A nanobody mutation series against a Listeria phage head closure protein

The surface that the nanobody covered on the target, a phage head closure protein from Listeria, was made of loops, adjoining strands and a stretch of helix. It mixed aromatic and aliphatic side chains with charged ones and exposed backbone. All structures and binding effects described here were computed, and none was measured.

Target sequence: MEIGQLDTRITFNKKVQRKDDNGELKKVLAPTFSCWAEVRRATAKEFKEAEGRSTKITFAVRQQQQKKIETDMVITFEGGNFEVVETLPDYRKKELFLIKGELVEW

Starting nanobody sequence: QVQLQESGGGLVQPGGSLRLSCAASGFPIGGYLMSWVRQAPGEGREWVSSILAIVGITYYADSVKGRFTIARDNVKNTLYLLMDSLKSDDTAVYYCARLRGTRDSRKYDYWGQGTQVTVSS

Modelled complex:
């Protein structure tokens, strides 16, 4: 993978509670930071095991972003929300850090 | 309110082609996994193809791979299924569906009305 393949801007959010117009608490997403990422699809094995119903994708970001990333965060880009499921180093490309996300409604 | 409306079905000869459309309203398709599912007479529903519409990542059932192409237009909020080399076994009602957006979701929460595809001599 080439460094120029970090071509997608994504935003990491924390889940916070805020009152709506009726005074009731609801969970909302509060932006924390944005960075460049490469979006990678689920492996063929993962998708086959899910019988075509997987919404998991992997985001690759620069390694220095790792300390900002927590597993309770939600990634947003282009109208989609992906809950962080797992984070790993990229053992092949040590300058990258991987985040596996799953599509959710917010 | 969420709505999905399919169109483009019809009668076609074996080896023919069709393009199905699914117009979505009430939600952006880019936030979801969108799927085509078909149901032949007297049978259960069979998954055909899916697209994670934000990034354009596509998946196909083995029975249609190489013959069908799923696509989307996020601006028109529309899902497509381009069907080539149609066979009689492809005769079915074709539905578009939205996968429920909860973590580890495996349920479609909204379906269109379906469009009939009939492949016969």
């Amino acid at each position: 993978m080439e460094i120029g393949q970090l071509d997608t801007r994504i935003t990491f959010n924390k889940k916070v509670q805020r009152k709506d117009d009726n005074g009731e608490l609801k969970k909302v997403l509060a932006p924390t930071f944005s960075c460049w990422a490469e979006v990678r699809r689920a492996t063929a094995k993962e998708f086959k095991e899910a019988e075509g119903r997987s919404t998991k994708i992997t985001f690759a970001v620069r390694q220095q972003q790792q300390k900002k990333i927590e597993t309770d965060m939600v990634i947003t880009f282009e109208g989609g929300n992906f809950e962080v499921v797992e984070t790993l180093p990229d053992y092949r490309k040590k300058e990258l850090f991987l985040i596996k996300g799953e599509l959710v409604e917010w | 309110q969420v709505q999905l409306q399919e169109s483009g079905g019809g009668l076609v000869q074996p080896g023919g082609s069709l393009r199905l459309s699914c117009a979505a309203s009430g939600f952006p398709i880019g936030g979801y996994l969108m799927s085509w599912v078909r149901q032949a007479p007297g049978e259960g529903r069979e998954w055909v193809s899916s697209i994670l519409a934000i990034v354009g990542i596509t998946y196909y059932a083995d029975s249609v791979k190489g013959r069908f192409t799923i696509a989307r237009d996020n601006v028109k909020n529309t899902l497509y299924l381009l069907m080539d080399s149609l066979k009689s076994d492809d005769t079915a009602v074709y539905y578009c569906a939205r996968l429920r957006g909860t973590r580890d979701s495996r349920k479609y929460d909204y379906w269109g009305q379906g469009t009939q595809v009939t492949v016969s001599s």

Residues were numbered sequentially along each chain, without an antibody numbering scheme. Each trial was made from, and compared with, the parent sequence, meaning the best design up to that point.

Trial 1 changed Leu99 to Gln in CDR3, the binder's third binding loop, where the leucine rested against target Arg53. Relative to the parent sequence, the mutation was predicted to be highly detrimental to binding. The variant could not be placed reliably on the target, so there were no new contacts to read. A polar amide may have been a poor substitute for a nonpolar surface beside the arginine's long side chain. Leu99 stayed.

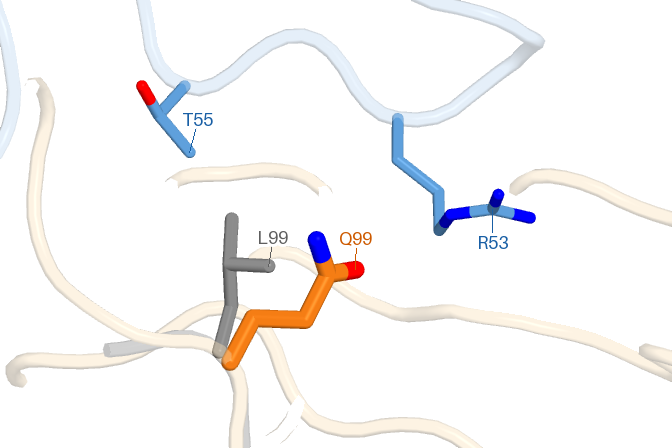
Leu99 to Gln beside target Arg53 and Thr55, with the old side chain in gray, the new one in orange and target residues in blue. Throughout, dashed lines are the polar contacts of just the one model drawn; the discussion ignores those that don't recur across predictions.

Trial 2 combined Gly30 to Arg in CDR1 with Gly56 to Asn in CDR2. Neither glycine had a consistent contact with the target. When binding was modelled, the result was a gain over the parent sequence. Arg30 lay against target Glu78, forming a salt bridge with its side chain and a hydrogen bond to its backbone, while Asn56 found no steady partner. Binder Tyr59 and Tyr108 also gained hydrogen bonds to the backbone of target Ala42 and Gly52, respectively. The new charge pair was a plausible cause, though neither mutation was tested alone. Both were carried forward.

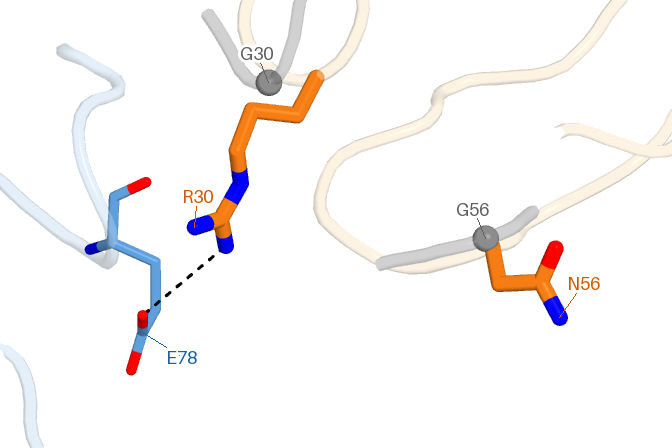
Gly30 to Arg and Gly56 to Asn, shown with target Glu78.

Trial 3 changed Tyr59 to Phe in CDR2. The tyrosine touched target Arg41, Ala42 and Phe47 and hydrogen-bonded to the Ala42 backbone. The predicted effect on affinity was strongly detrimental, and no dependable bound arrangement emerged. Phenylalanine lacks only the hydroxyl, which suggested that a ring here needed its polar tip to sit well against the target backbone. Tyr59 was retained.

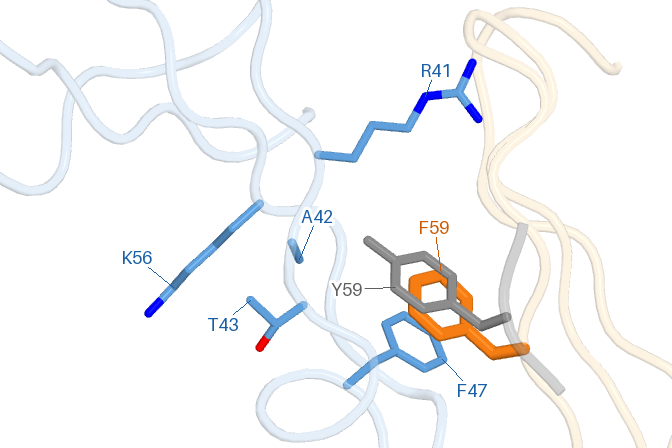
Tyr59 to Phe, with target Arg41, Ala42, Thr43 and Phe47.

Trial 4 changed Gly101 to Val in CDR3, where the glycine made a backbone-to-backbone hydrogen bond with target Glu105. In summary, the prediction was an improvement. Val101 preserved that bond and added packing against target Glu102 and Val104. A small branched side chain probably filled unused space, and it may also have steadied the extended backbone that such pairing requires. Val101 joined the parent sequence.

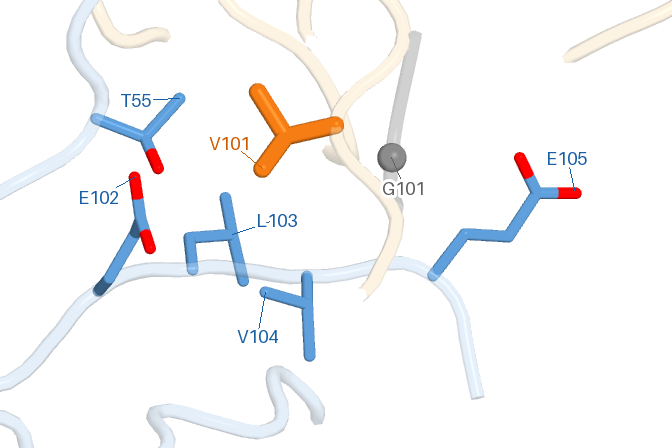
Gly101 to Val, with target Thr55 and the stretch from Glu102 to Glu105.

Trial 5 changed Ile54 to Val in CDR2, shortening a side chain that touched target Glu78. The calculation indicated that this was likely to weaken binding relative to the parent sequence. Val54 contacted target Phe77, Glu78 and Phe82, and binder Leu52 reached target Leu103. These broader contacts did not explain the loss, a reminder that touching more residues need not mean fitting better. Ile54 stayed.

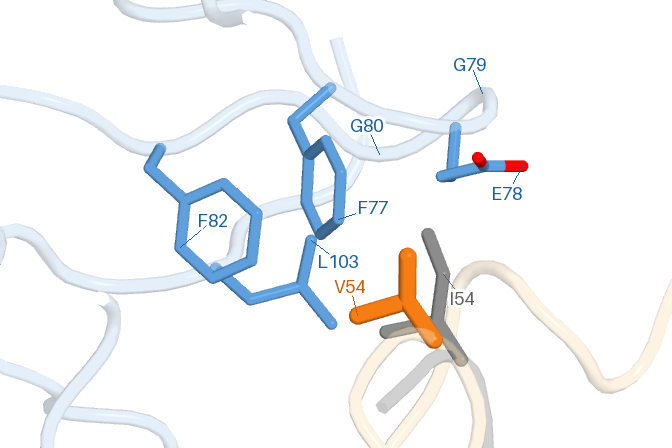
Ile54 to Val, with target Phe77, Glu78, Phe82 and Leu103.

Trial 6 changed Leu99 to Tyr. In the parent sequence, this leucine lay against target Arg53 and Ser54. Modelled binding for the variant came out ahead. Tyr99 held both contacts, extended to target Thr55 and hydrogen-bonded to the Arg53 backbone, while binder Trp47 and Tyr108 gained packing on target Gly52. An aromatic ring offers an arginine a broad, flat face, which could explain why tyrosine suited a position where glutamine had not. Tyr99 was adopted.

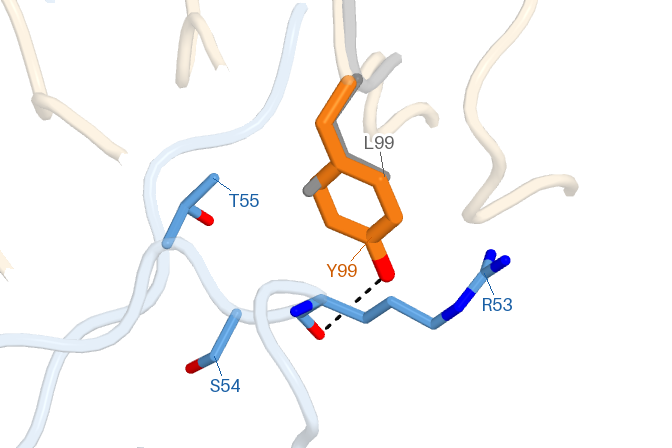
Leu99 to Tyr, with target Arg53, Ser54 and Thr55.

Trial 7 paired Ile54 to Arg with Tyr108 to Trp. Ile54 touched target Glu78, while Tyr108, in CDR3, sat against target Gly52 and Arg53 and hydrogen-bonded to the Gly52 backbone. The expected effect on affinity was detrimental. Arg54 ran along target Glu78, Gly79 and Gly80 and bonded to the Glu78 backbone, but formed no salt bridge. Trp108 kept only the Arg53 contact. Nearby, binder Val101 gained target Thr55 and binder Tyr99 lost target Ser54. Losing the Gly52 bond or placing a charge near nonpolar residues could each have been costly, and neither mutation was kept.

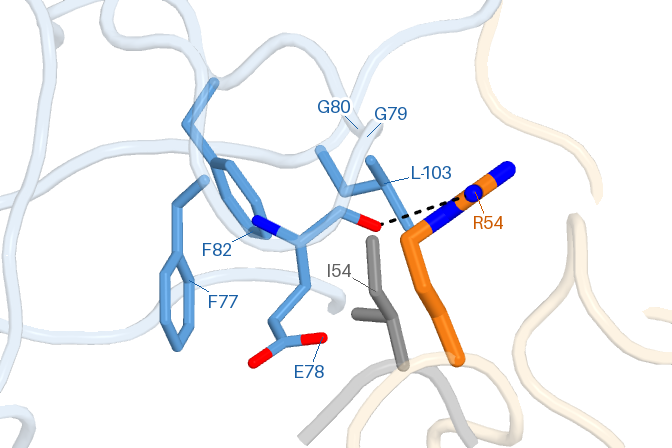
Ile54 to Arg, with target Phe77, Glu78, Gly79 and Gly80.

Trial 8 changed Ser50 to Phe in CDR2, where the serine touched Phe47 on the target helix. The computed outcome amounted to a setback. Phe50 reached target Gly52 as well as Phe47, and binder Leu33 and Val55 picked up contacts. However, the binder's framework residue Trp47 lost target Phe47 and Gly52, and binder Tyr59 no longer packed against target Ala42. The large ring seemed to take its place at the expense of its neighbours. Ser50 remained.

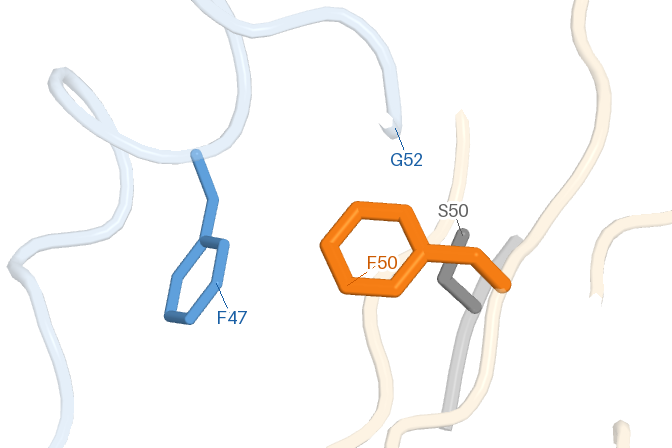
Ser50 to Phe, with target Phe47 and Gly52.

Trial 9 changed Val101 to Leu. The valine rested on target Glu102 and Val104 and paired its backbone with target Glu105. Compared with the parent sequence, the mutation was predicted to be detrimental to binding. Leu101 made the same contacts, although binder Tyr99 slipped off target Ser54. So small a difference explained little, but valine's compact shape and preference for extended backbone may have fitted better. Val101 stayed.

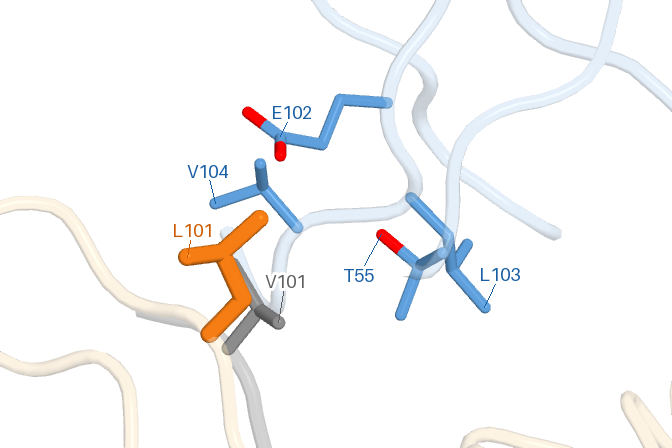
Val101 to Leu, with target Thr55, Glu102, Leu103 and Val104.

Trial 10 changed Ser50 to Ile, again replacing the small residue beside target Phe47. Binding was computed for this variant, and the result was a loss against the parent sequence. Ile50 touched target Phe47 and Gly52, and binder Leu33 gained target Thr55, but binder Trp47 lost Gly52 and binder Tyr99 lost target Ser54. Both larger replacements had thus taken over Trp47's contact with Gly52, suggesting that there was little spare room. The serine was kept.

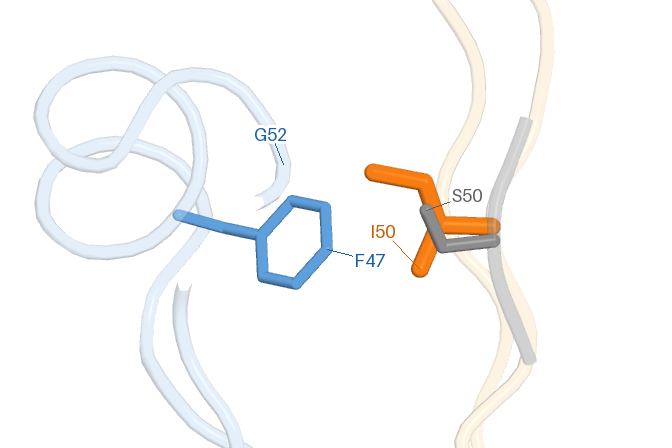
Ser50 to Ile, with target Phe47 and Gly52.

Trial 11 changed Tyr59 to Val. The tyrosine now lay against target Ala42 and Phe47, still bonded to the Ala42 backbone. Essentially no effect on affinity was predicted. Val59 settled against the target helix at Ala44, Phe47 and Lys48. Binder Leu33, Leu52 and Val55 gained contacts, whereas binder Trp47 and Ser50 lost target Phe47 and binder Thr58 lost a backbone hydrogen bond to target Arg41. The hydroxyl therefore appeared dispensable when different packing could compensate, as it apparently had not with phenylalanine. The parent sequence kept Tyr59.

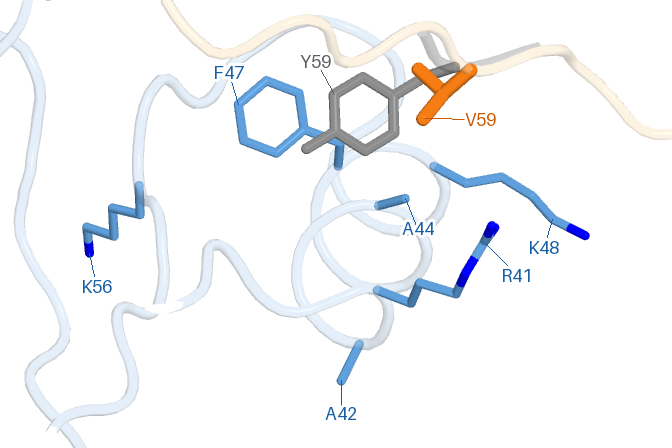
Tyr59 to Val, with target Ala42, Ala44, Phe47 and Lys48.

Trial 12 changed Tyr108 to Val, replacing the ring that covered target Gly52 and Arg53 and bonded to the Gly52 backbone. The prediction, in short, was a large setback. The modelling gave no trustworthy placement for this variant. Valine has neither the reach nor the hydroxyl of tyrosine, and together with the tryptophan variant in trial 7, the result suggested that this target loop favored both. Tyr108 stayed.

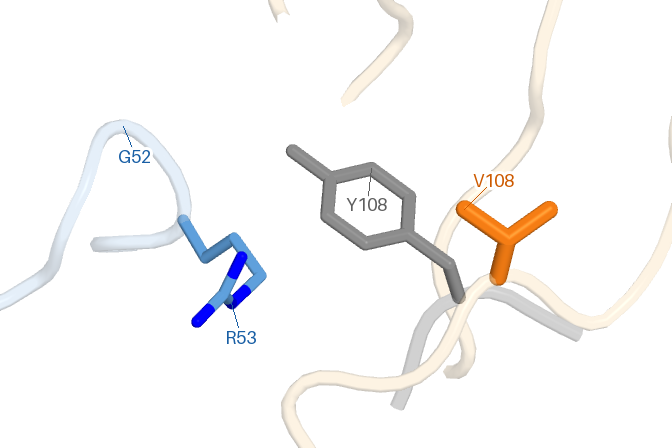
Tyr108 to Val, with target Gly52 and Arg53.

Trial 13 combined Gly31 to Leu in CDR1 with Tyr99 to Trp. Gly31 only grazed target Leu103, while Tyr99 spanned target Arg53, Ser54 and Thr55 and bonded to the Arg53 backbone. The pair was predicted to be beneficial for binding relative to the parent sequence. Leu31 lightly brushed target Gly79, Gly80 and Leu103, and Trp99 kept only the packing against Arg53. Elsewhere, binder Leu52 gained target Leu103, binder Val55 gained target Val39, and binder Ile54 shifted from target Glu78 to Phe77, while binder Tyr59 and Tyr108 lost some packing. A wider ring against the arginine or the more hydrophobic CDR2 contacts might have helped, but neither mutation could be credited alone. Both were carried forward.

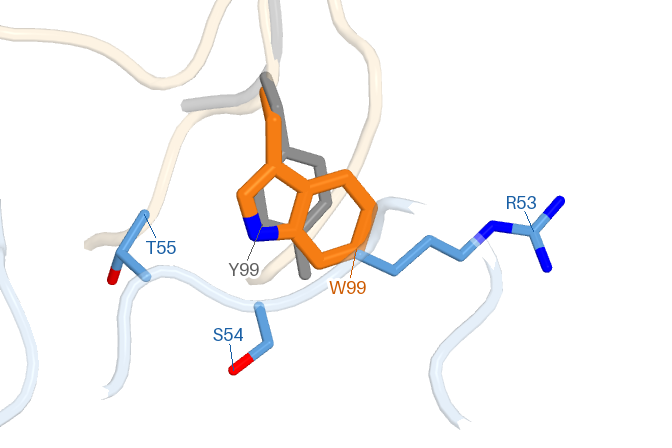
Tyr99 to Trp, with target Arg53, Ser54 and Thr55.

Trial 14 paired Leu33 to Thr in CDR1 with Ile54 to Tyr. Leu33 rested on target Phe47, and Ile54 on target Phe77. When binding was modelled, the variant fell far behind the parent sequence. Thr33 left Phe47 and made only a glancing contact with target Thr55. Tyr54 left Phe77 for target Glu78, Gly79, Gly80 and Leu103. Binder Arg30 lost its bond to the Glu78 backbone, and binder Leu52 exchanged target Thr55 and Leu103 for Phe47. Disturbing the aliphatic packing on both phenylalanines was a likely cause, with each mutation's share unknown. Both were discarded.

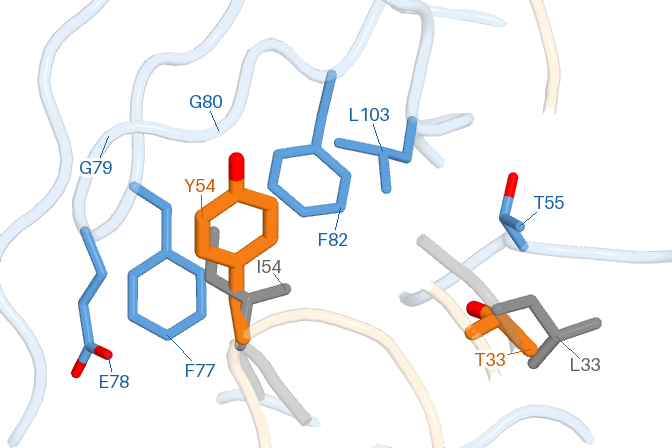
Leu33 to Thr and Ile54 to Tyr, with target Thr55, Phe77, Glu78 and Leu103.

Trial 15 changed the binder's Ile57 to Ala in CDR2, where the isoleucine leaned on target Arg41. The computed effect on affinity was beneficial. Ala57 still touched Arg41, which now also received packing from binder Val55 and a hydrogen bond from the backbone of binder Asn56. Binder Ile54 returned from target Phe77 to Glu78, and binder Trp47 and Leu52 lost target Glu51 and Leu103, respectively. The smaller side chain probably let the loop close around the arginine. Ala57 entered the parent sequence.

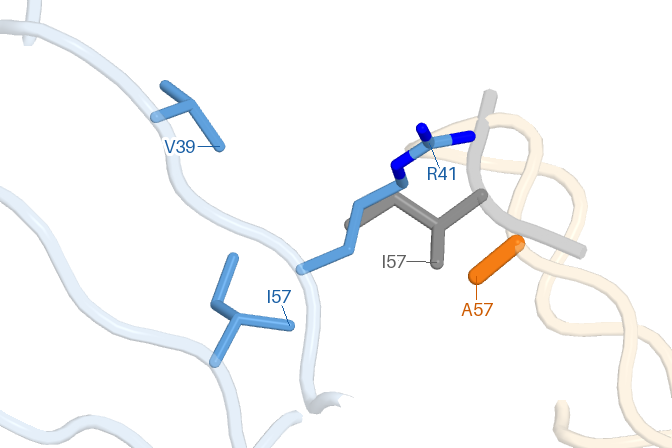
Binder Ile57 to Ala, with the target's Val39, Arg41 and Ile57.

Trial 16 combined Tyr59 to Asp with Arg100 to Tyr. Tyr59 touched target Ala42, Ala44 and Phe47 and bonded to the Ala42 backbone, while Arg100, in CDR3, formed a salt bridge with target Glu105. Overall, the prediction was a large setback. Asp59 retained only Phe47, and Tyr100 lay against Glu105 with no charge to offer it. Binder Trp47 and Ser50 lost target Phe47, the hydrogen bond to target Gly52 passed from binder Tyr108 to Ser50, and binder Lys65 approached the like-charged target Lys48. A carboxylate against a nonpolar ring and the missing salt bridge may both have contributed. Neither mutation was kept.

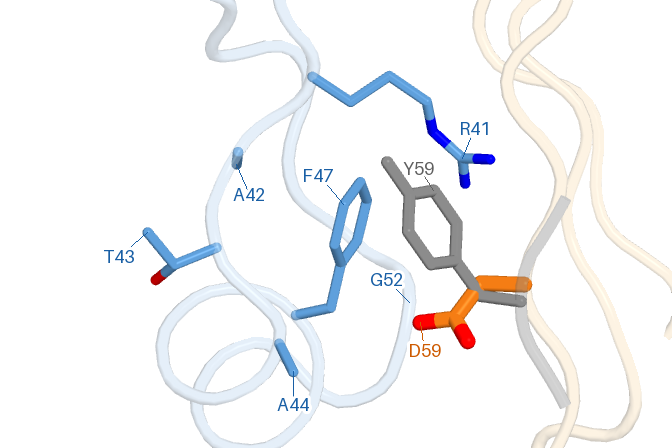
Tyr59 to Asp, with target Arg41, Ala42, Ala44 and Phe47.

The best design overall came from trial 15 and was predicted to bind far better than the start, with a confidently modelled interface. Its net mutations were Gly30 to Arg, Gly31 to Leu, Gly56 to Asn, Ile57 to Ala, Leu99 to Trp and Gly101 to Val.

Final nanobody sequence: QVQLQESGGGLVQPGGSLRLSCAASGFPIRLYLMSWVRQAPGEGREWVSSILAIVNATYYADSVKGRFTIARDNVKNTLYLLMDSLKSDDTAVYYCARWRVTRDSRKYDYWGQGTQVTVSS

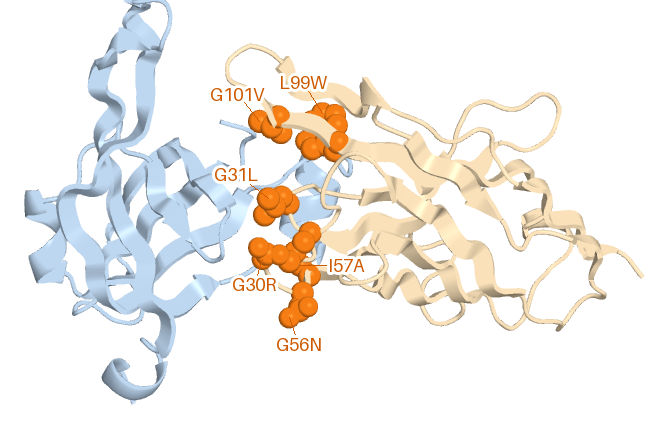
The whole final complex, with the target in pale blue, the binder in pale orange and the side chains that differ from the start as orange spheres.

For a binder to this surface, the predictions favored a CDR3 with an aromatic residue at position 99 against target Arg53, a valine at 101 pairing its backbone with target Glu105, and a tyrosine at 108 reaching the backbone of target Gly52. In the favored design, binder Arg30, Arg100 and Arg106 met target Glu78, Glu105 and Glu102, respectively, and binder Asp62 paired with target Lys48, although none of these pairings was tested in isolation. Target Phe47 was surrounded by binder Leu33, Trp47, a small Ser50 and Tyr59, for which valine was the only tolerated replacement tried. Isoleucine was preferred at binder position 54, near target Glu78 and Phe82, and alanine at 57, beside target Arg41.

The predictions argued against bulk at binder position 50, valine at 54 or 108, phenylalanine at 59, glutamine at 99 and leucine at 101. Threonine at 33, arginine or tyrosine at 54, aspartate at 59, tyrosine at 100 and tryptophan at 108 were disfavored only as parts of pairs. Across the series, the predictions favored side chains that fitted their own site while leaving room for their neighbours.